# A minibinder against ADP-ribose pyrophosphatase

Our target was ADP-ribose pyrophosphatase from Rubrobacteraceae: MEYLYRSPWCSFRVDGVRLPDGVEIDYGVLESAGFAAVVPVTDEGKVVLVRQWRQPAGDFTLELPGGGLEGGEDPREAARRELLEETGYRAEDLSYLTLVHTSPGRSTETCHLFRCRAVRDRVGPRPEPTEFVSVVEMPLAEAVGEAFSGGITAATTVLGLLAVSTR

We began with this 69-residue minibinder: MKKIEITLEELAEIIKEEALKIVGAKNVEPEVEVLKQPNGDYFAEVDIDDLDKIVHHTITPEANNYKVK

Co-folded model of the target and the binder:
């Protein structure tokens, strides 16, 4: 195992893998700590999403609020924190949906998915200064439709919307 | 660092135009509200009734090189 890039957020390493036929190959692995995301639904039946620039996609995406786990942080508390920071909503009735590997063929990354009732906080969102973030609220059924029509393309966002729509 | 001076009305127009682009809306008249928060940030909300969507932003003047006059 050899690291080619290391940072607090992610690292890239090359693992030596021995195939069943005895051939050894180099396998690139994006090593990443997990993150938490939440499907926040208001009392008016709207899901609260964030629109942000995604450098690898070269485009803006519409995604669930969420972010990386900090220093061994409980994913439930990360979900609450990220929702408040990104959107200005507090999570009420936060409940667990599932855990997934986001891209198991390339990365160690996992996502802890939650749902909640979204309640407006008077302070408002506090995005990081270098982020281009907008908050978009729309009917949950419309967001599910966007997942099928290509308007929402982030995998964990599609998963979370579908999970909530099917209970 | 030189800041761009804008009025509250100019900020509201910028926010309105951006929100309409985000939702792909044309020929709609959204409701726009911009409120100064205690911490010096501005909270802007664009209610696009025709699409049943809301877009909102928090604007930190220093981070955006704005000075609201």
């Amino acid at each position: 195992m050899e690291y080619l890039y290391r940072s607090p957020w992610c690292s890239f390493r090359v693992d030596g893998v021995r195939l069943p036929d005895g051939v050894e190959i180099d396998y690139g692995v994006l090593e990443s700590a997990g993150f938490a995301a939440v499907v926040p639904v208001t009392d008016e039946g709207k899901v609260v999403l964030v629109r942000q620039w995604r450098q690898p996609a070269g485009d803006f995406t519409l995604e669930l609020p969420g972010g990386g786990l900090e220093g061994g942080e409980d994913p439930r508390e990360a979900a609450r924190r990220e929702l408040l920071e990104e959107t200005g909503y507090r999570a009420e009735d936060l409940s667990y949906l599932t855990l997934v590997h986001t891209s198991p063929g390339r990365s160690t990354e996992t996502c802890h998915l939650f749902r909640c009732r979204a309640v407006r906080d008077r302070v408002g969102p506090r995005p990081e200064p270098t982020e281009f973030v907008s908050v978009v609220e729309m009917p949950l059924a419309e967001a599910v439709g966007e997942a099928f029509s290509g308007g929402i393309t982030a995998a964990t966002t599609v998963l979370g919307l579908l999970a909530v729509s099917t209970r | 660092m030189k800041k761009i001076e804008i009025t509250l009305e100019e900020l509201a127009e910028i926010i309105k135009e951006e929100a309409l682009k985000i939702v792909g809306a044309k020929n709609v008249e959204p409701e726009v509200e911009v409120l100064k928060q205690p911490n010096g940030d501005y909270f802007a909300e664009v209610d696009i009734d025709d699409l049943d969507k809301i877009v909102h932003h928090t604007i930190t003047p220093e981070a955006n090189n704005y000075k609201v006059k």

The site lay along a target strand running from Ser134 to Pro139, beside a loop spanning Asp121 to Pro127. The binder's third strand paired with that strand through the backbones of Ile54 and His56. Around this pairing, binder Glu45, Asp52 and Lys53 formed salt bridges with target Arg120, Lys46 and Glu142, respectively.

All the structures and outcomes here were computed, and none was measured in an experiment. Each variant made several edits to the best binder so far, which I'll call the reference.

## The paired strands and their neighbors

The first variant combined Ile54Gly, His56Leu, His57Tyr and Thr60Ile. From what the model said, it likely diminished binding. The backbone pairing survived, but glycine had no side chain to lay against target Glu137, and leucine could not keep His56's hydrogen bond to that residue. Tyr57 rested on target Ser134 without the old hydrogen bond, and Ile60 grazed target Pro129. The losses around Glu137 were a plausible cause.

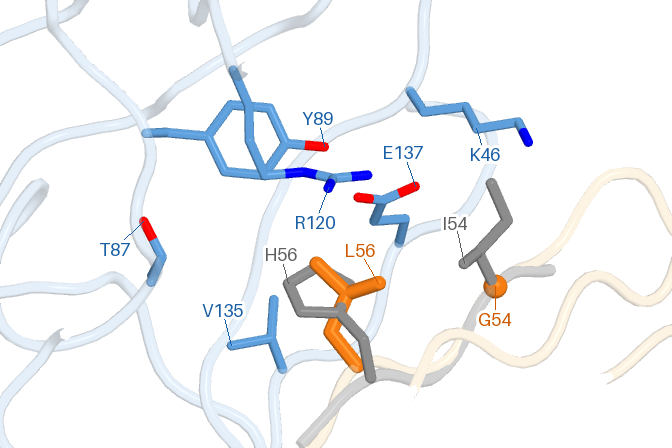
His56Leu and Ile54Gly near target Val135 and Glu137, with old side chains gray, new ones orange and target residues blue. These views use one predicted model apiece and draw its polar contacts as dashes; some don't hold up in repeat predictions, and the text doesn't count them.

The Asn39Gln, Asp52Gln, Ile54Trp and His56Asn variant was predicted to leave the binder far less able to bind. It could not be placed reliably on the target, so we had only the old contacts to reason from. Glutamine removed the charge that had met target Lys46, and tryptophan may have been too bulky beside target Glu137.

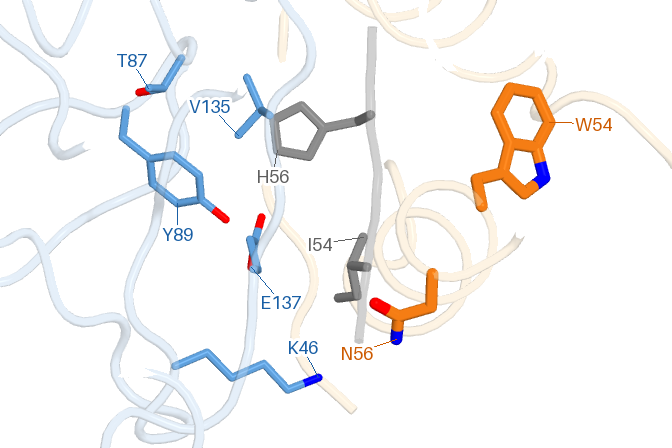
Ile54Trp and His56Asn, laid onto the reference pose, near target Lys46, Val135 and Glu137.

With Glu18Ser, Phe43Asn, Leu51Met and Asp52Glu installed, the design was expected to prove an inferior binder. Glu52 kept its charge, yet traded the salt bridge with target Lys46 for a backbone hydrogen bond, suggesting that side-chain length mattered. Asn43 gave up phenylalanine's contact with target Pro125, while the other edits altered only glancing contacts.

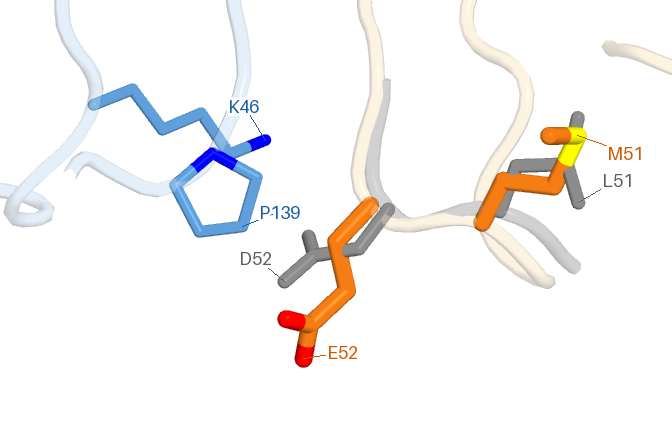
Asp52Glu and Leu51Met with target Lys46 and Pro139.

What was modeled next was Gln37His, Phe43Ile, Leu51Ala and His57Pro, and the set appeared to impair binding severely. No dependable arrangement emerged. Binder His57 had sat in the pairing strand against target Ser134. Proline lacks an amide hydrogen and constrains the backbone, so it may have distorted that strand.

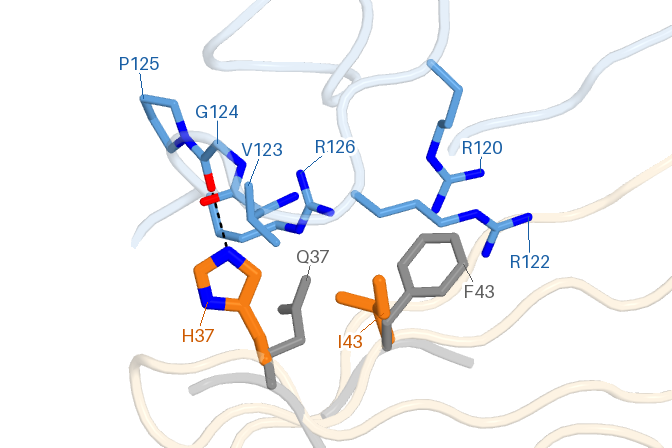
Gln37His and Phe43Ile beside target Arg120 and Arg122 through Arg126.

Then came Ile15Lys, Gln37Tyr, Asp49Pro and Asn64Phe; predicted binding was enhanced. Binder Gln37 had brushed target Arg122 and Val123, but none of the new residues touched the target steadily, so the contacts did not explain the gain. This variant became the reference, and all four edits were carried forward.

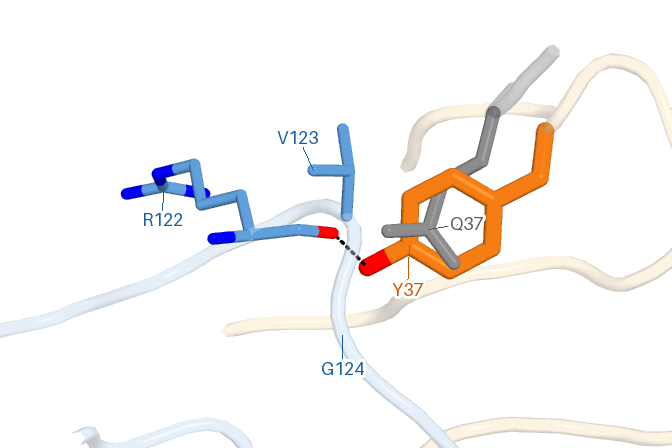
Gln37Tyr beside target Arg122, Val123 and Gly124.

## The salt bridges and the strand between them

Glu33His, Phe43Ile, Glu45Gly and Asp52Tyr seemed to diminish predicted affinity sharply. The model found no trustworthy placement. These edits removed the binder's acidic partners for both target Arg120 and Lys46, and that loss of charge pairing may have been responsible.

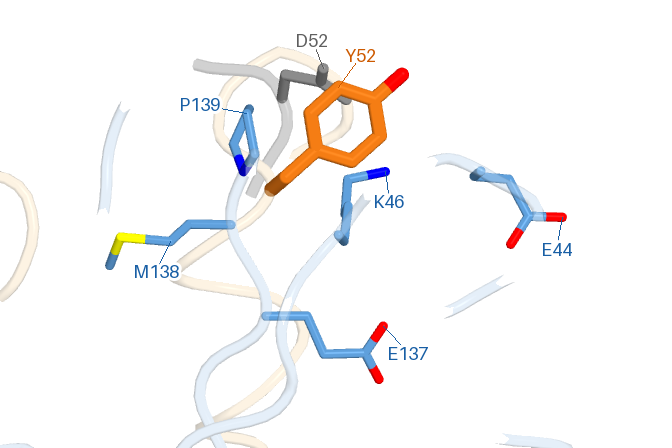
Asp52Tyr, laid onto the reference pose, near target Lys46 and Pro139.

From what the model said, Ile54Gly, Val55Ile, His57Tyr and Val68Ile likely diminished binding a great deal. Ile55 sat more fully against target Val136, Tyr57 stayed on target Ser134 without a hydrogen bond, and binder Phe64 reached target Glu131. But as in the first variant, target Glu137 lost both Ile54's side chain and the hydrogen bond from His56, this time with the histidine unedited. One reading was that Ile54 helped position its neighbor.

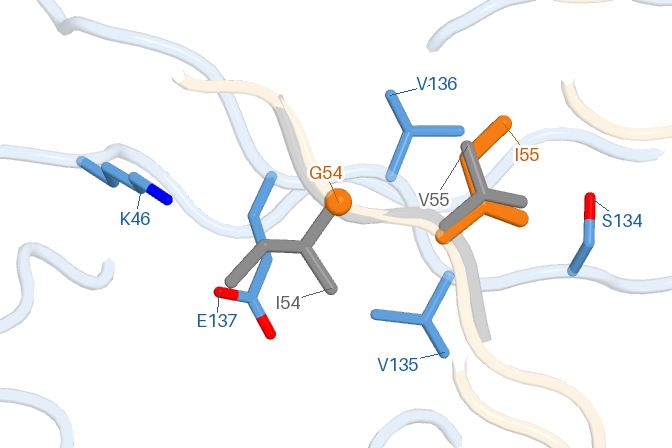
Ile54Gly and Val55Ile along target Ser134 through Glu137.

The Glu33Gln, Leu51Phe, Asp52Thr and Lys53Arg variant was computed to leave the binder much less able to bind. Arg53 formed salt bridges with target Glu142 and Glu146, and Thr52 hydrogen-bonded to Glu142, but the salt bridge to target Lys46 gave way to a backbone hydrogen bond. The new contacts, including extra packing elsewhere, apparently could not make up for it.

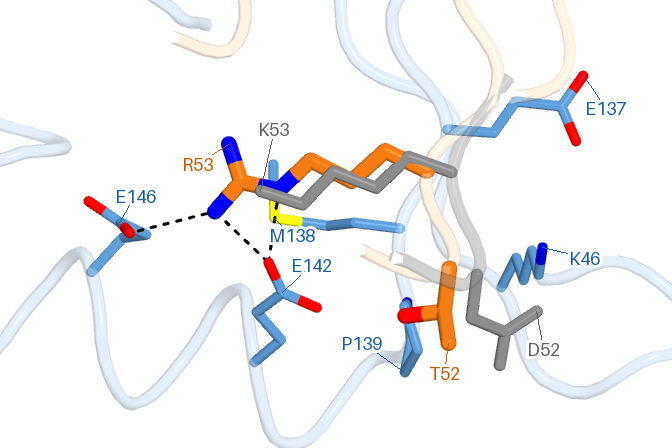
Lys53Arg and Asp52Thr with target Lys46, Pro139, Glu142 and Glu146.

With Tyr37Phe, Glu45Asp, Asp52Leu and Val55Arg installed, the design was predicted to be a far inferior binder. Its position on the target was uncertain. Leucine could not pair with the charge of target Lys46, and the shorter Asp45 may have struggled to reach target Arg120.

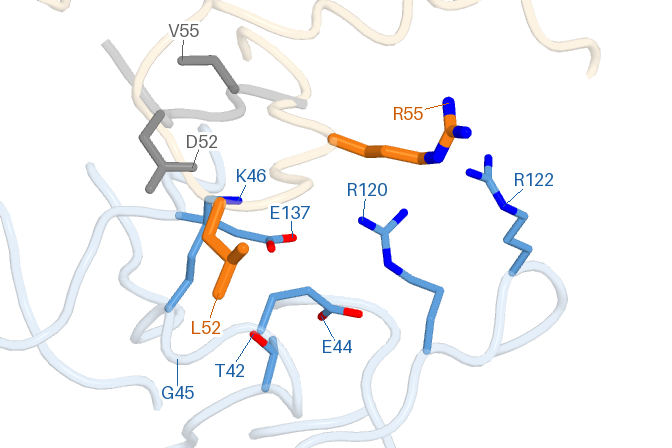
Val55Arg and Asp52Leu, laid onto the reference pose, near target Lys46, Arg120 and Glu137.

Modeled together, Ile22Tyr, Tyr37Ser, Asp52Val and His56Gln appeared to impair binding greatly. There was no reliable complex to inspect. In the reference, binder Ile22 had leaned on target Arg51, Asp52 had paired with target Lys46, and His56 had engaged target Val135 and Glu137, so several separate patches could have suffered.

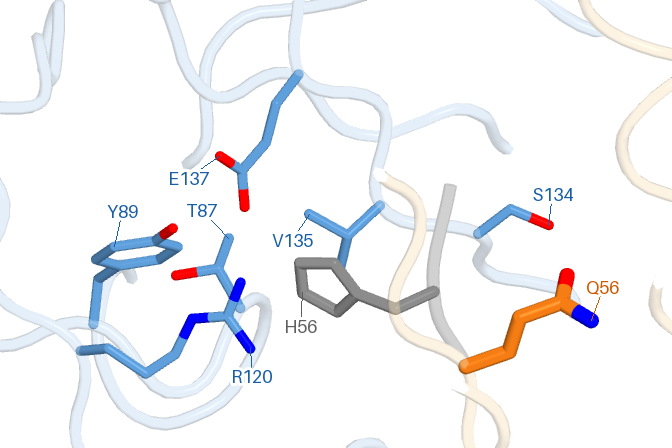
His56Gln, laid onto the reference pose, near target Tyr89, Val135 and Glu137.

## The third strand and its surroundings

The next variant carried Asp41Trp, Leu51Lys, Ile54Tyr and Val55Thr; predicted binding was greatly diminished. The model could not settle on a binding mode. Tyrosine may have fitted poorly where binder Ile54 had lain against target Glu137, although the other edits, all at positions of light contact, could have contributed.

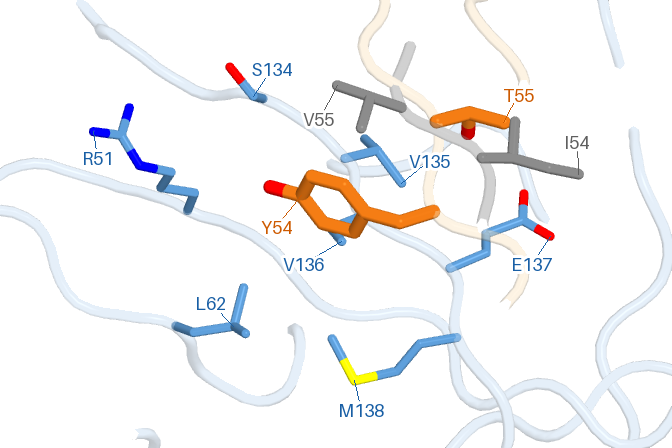
Ile54Tyr and Val55Thr, laid onto the reference pose, along target Ser134 through Met138.

Ile22Tyr, Asp41Lys, His56Leu and Thr58Ala seemed to cut computed affinity steeply, and the placement was again doubtful. Leucine could not supply His56's side-chain hydrogen bond to target Glu137. Lys41 also put a positive charge where aspartate had grazed target Arg126, a possible source of repulsion.

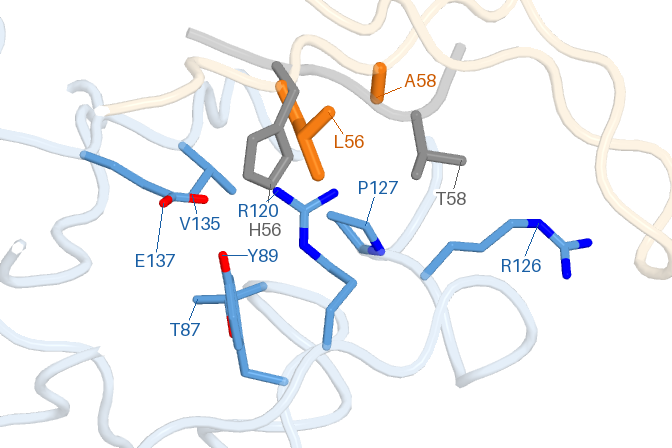
His56Leu and Thr58Ala, laid onto the reference pose, near target Pro127, Val135 and Glu137.

According to the model, Ile22Leu, Asn39Leu, Phe43Asp and Asp52Glu likely weakened binding by a wide margin. No new contacts could be trusted. Glutamate at binder position 52 had already failed to keep the salt bridge with target Lys46, and aspartate, generally a poor strand former, may have unsettled the binder's second strand at position 43.

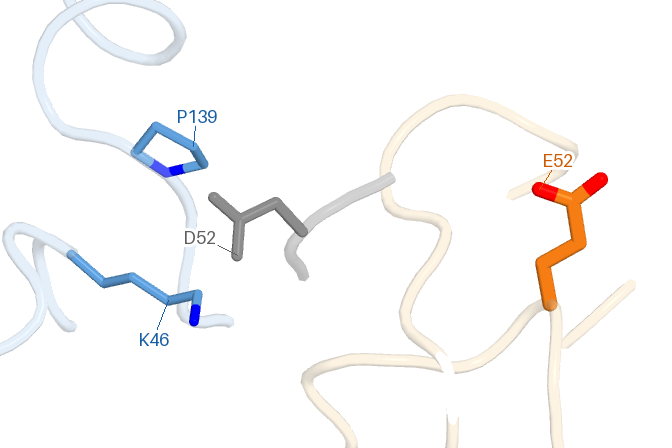
Asp52Glu, laid onto the reference pose, with target Lys46 and Pro139.

The Glu33Tyr, Leu35Phe, Leu51Lys and Val55Ala variant was expected to leave the binder far less able to bind. It had no well-defined place on the target, and the old contacts offered little explanation: binder Leu51 and Val55 had only skimmed the surface, and the others had made no steady contact. Alanine may have supported the pairing strand less well than valine.

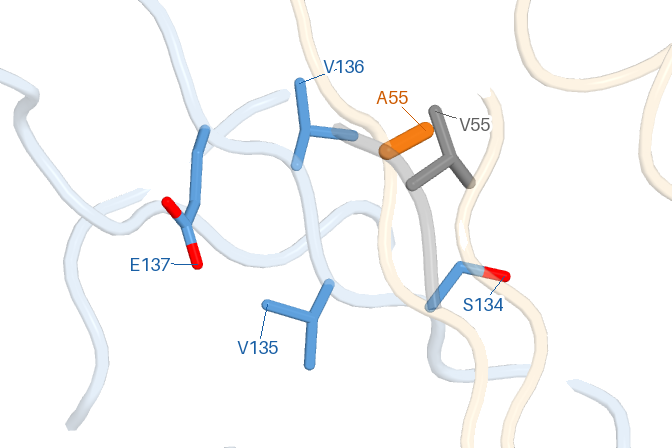
Val55Ala opposite target Ser134 through Glu137.

With Tyr37His, Phe43Tyr, Asp52Glu and Ile54Thr in place, the design was modeled as an inferior binder. Thr54, branched like isoleucine, kept both the backbone bond and the packing with target Glu137, while His37 and Tyr43 lightly touched the target loop. Glu52 again lacked the salt bridge to target Lys46, making it the clearest suspect.

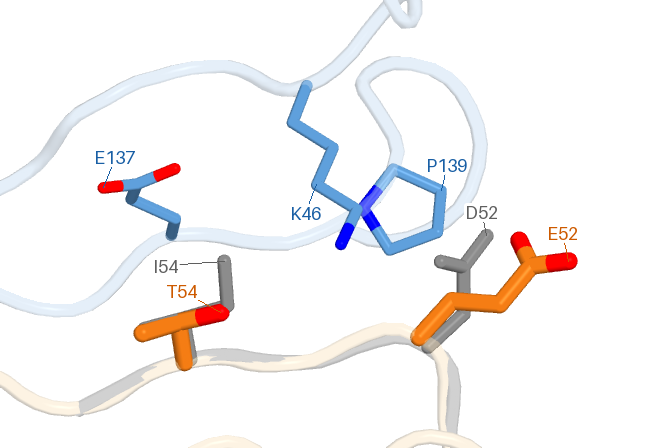
Asp52Glu and Ile54Thr with target Lys46, Glu137 and Pro139.

## The edge facing the target loop

Ile4Lys, Leu8Lys, Tyr37Lys and Asn39Asp were modeled next, and they appeared to impair binding. Only binder Asn39's faint contact with target Arg126 disappeared, which explained little. Replacing hydrophobic Ile4 and Leu8 with lysines may have strained the binder's own fold.

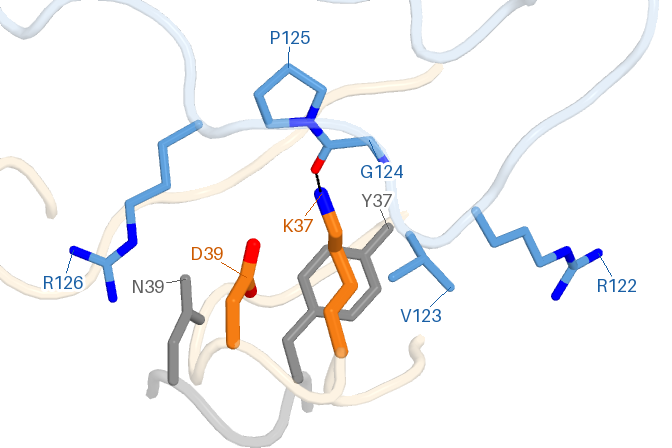
Tyr37Lys and Asn39Asp beside target Arg122 through Arg126.

Another variant carried Asp41Asn, Phe43Leu, His57Phe and Val68Ile; predicted binding was enhanced. Asn41 hydrogen-bonded to the backbone of target Pro125, plausibly because its amide could donate a hydrogen bond where aspartate could not. Nearby, binder Tyr37 settled against target Arg122, and Asn39 gained packing and a hydrogen bond to the backbone of target Val123. Phe57 lay on target Ser134 without histidine's hydrogen bond, Leu43 just brushed target Arg120, and Ile68 made no steady contact. A closer fit to the loop was the likely benefit, though no edit was isolated. This variant became the reference.

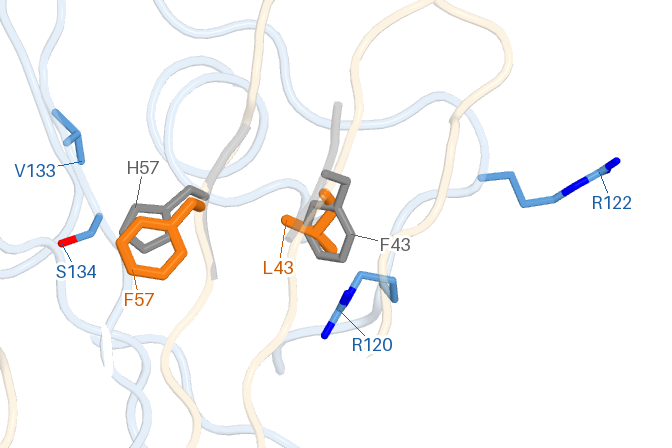
His57Phe and Phe43Leu with target Arg120, Arg122, Val133 and Ser134.

## The whole interface

That reference was the best design overall, with far better predicted binding than the start and an interface the model placed with confidence. It carried Ile15Lys, Gln37Tyr, Asp41Asn, Phe43Leu, Asp49Pro, His57Phe, Asn64Phe and Val68Ile.

Its sequence was: MKKIEITLEELAEIKKEEALKIVGAKNVEPEVEVLKYPNGNYLAEVDIPDLDKIVHFTITPEAFNYKIK

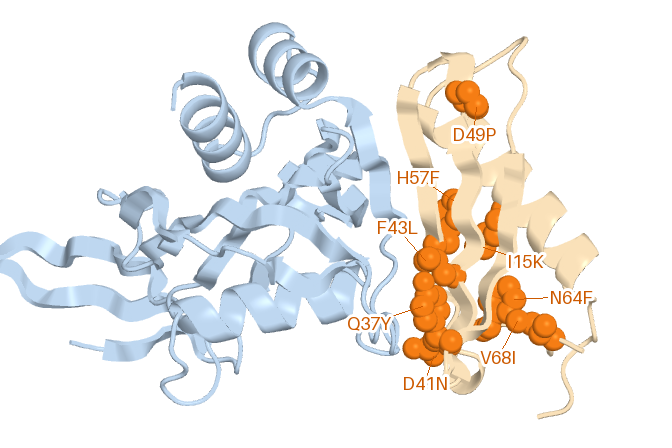
The final complex, with the target pale blue, the binder pale orange and side chains that differ from the start as orange spheres.

So what did this target want from a binder? Because edits always came in groups, the answer rested on recurring patterns. At the center, the predictions favored a strand paired with target Val135 and Glu137, with branched Ile54 to lie against Glu137, His56 to hydrogen-bond to it, and valine between them. Binder position 57 accepted phenylalanine, so its hydrogen bond to target Ser134 seemed dispensable.

Around that strand, they favored matched charges: short, acidic Asp52 for target Lys46, Glu45 for target Arg120 and Lys53 for target Glu142. Farther out, the favored design kept hydrophobic Ile22 against target Arg51, laid aromatic Tyr37 along the target loop, and offered the amides of Asn39 and Asn41 to that loop's backbone.

The predictions disfavored every variant that replaced binder Asp52, even with glutamate, and every variant that altered Ile54, Val55 or His56. On that evidence, the things to avoid were glycine or proline in the pairing strand, a large aromatic at position 54, and new contacts gained at the expense of those with target Lys46 and Glu137.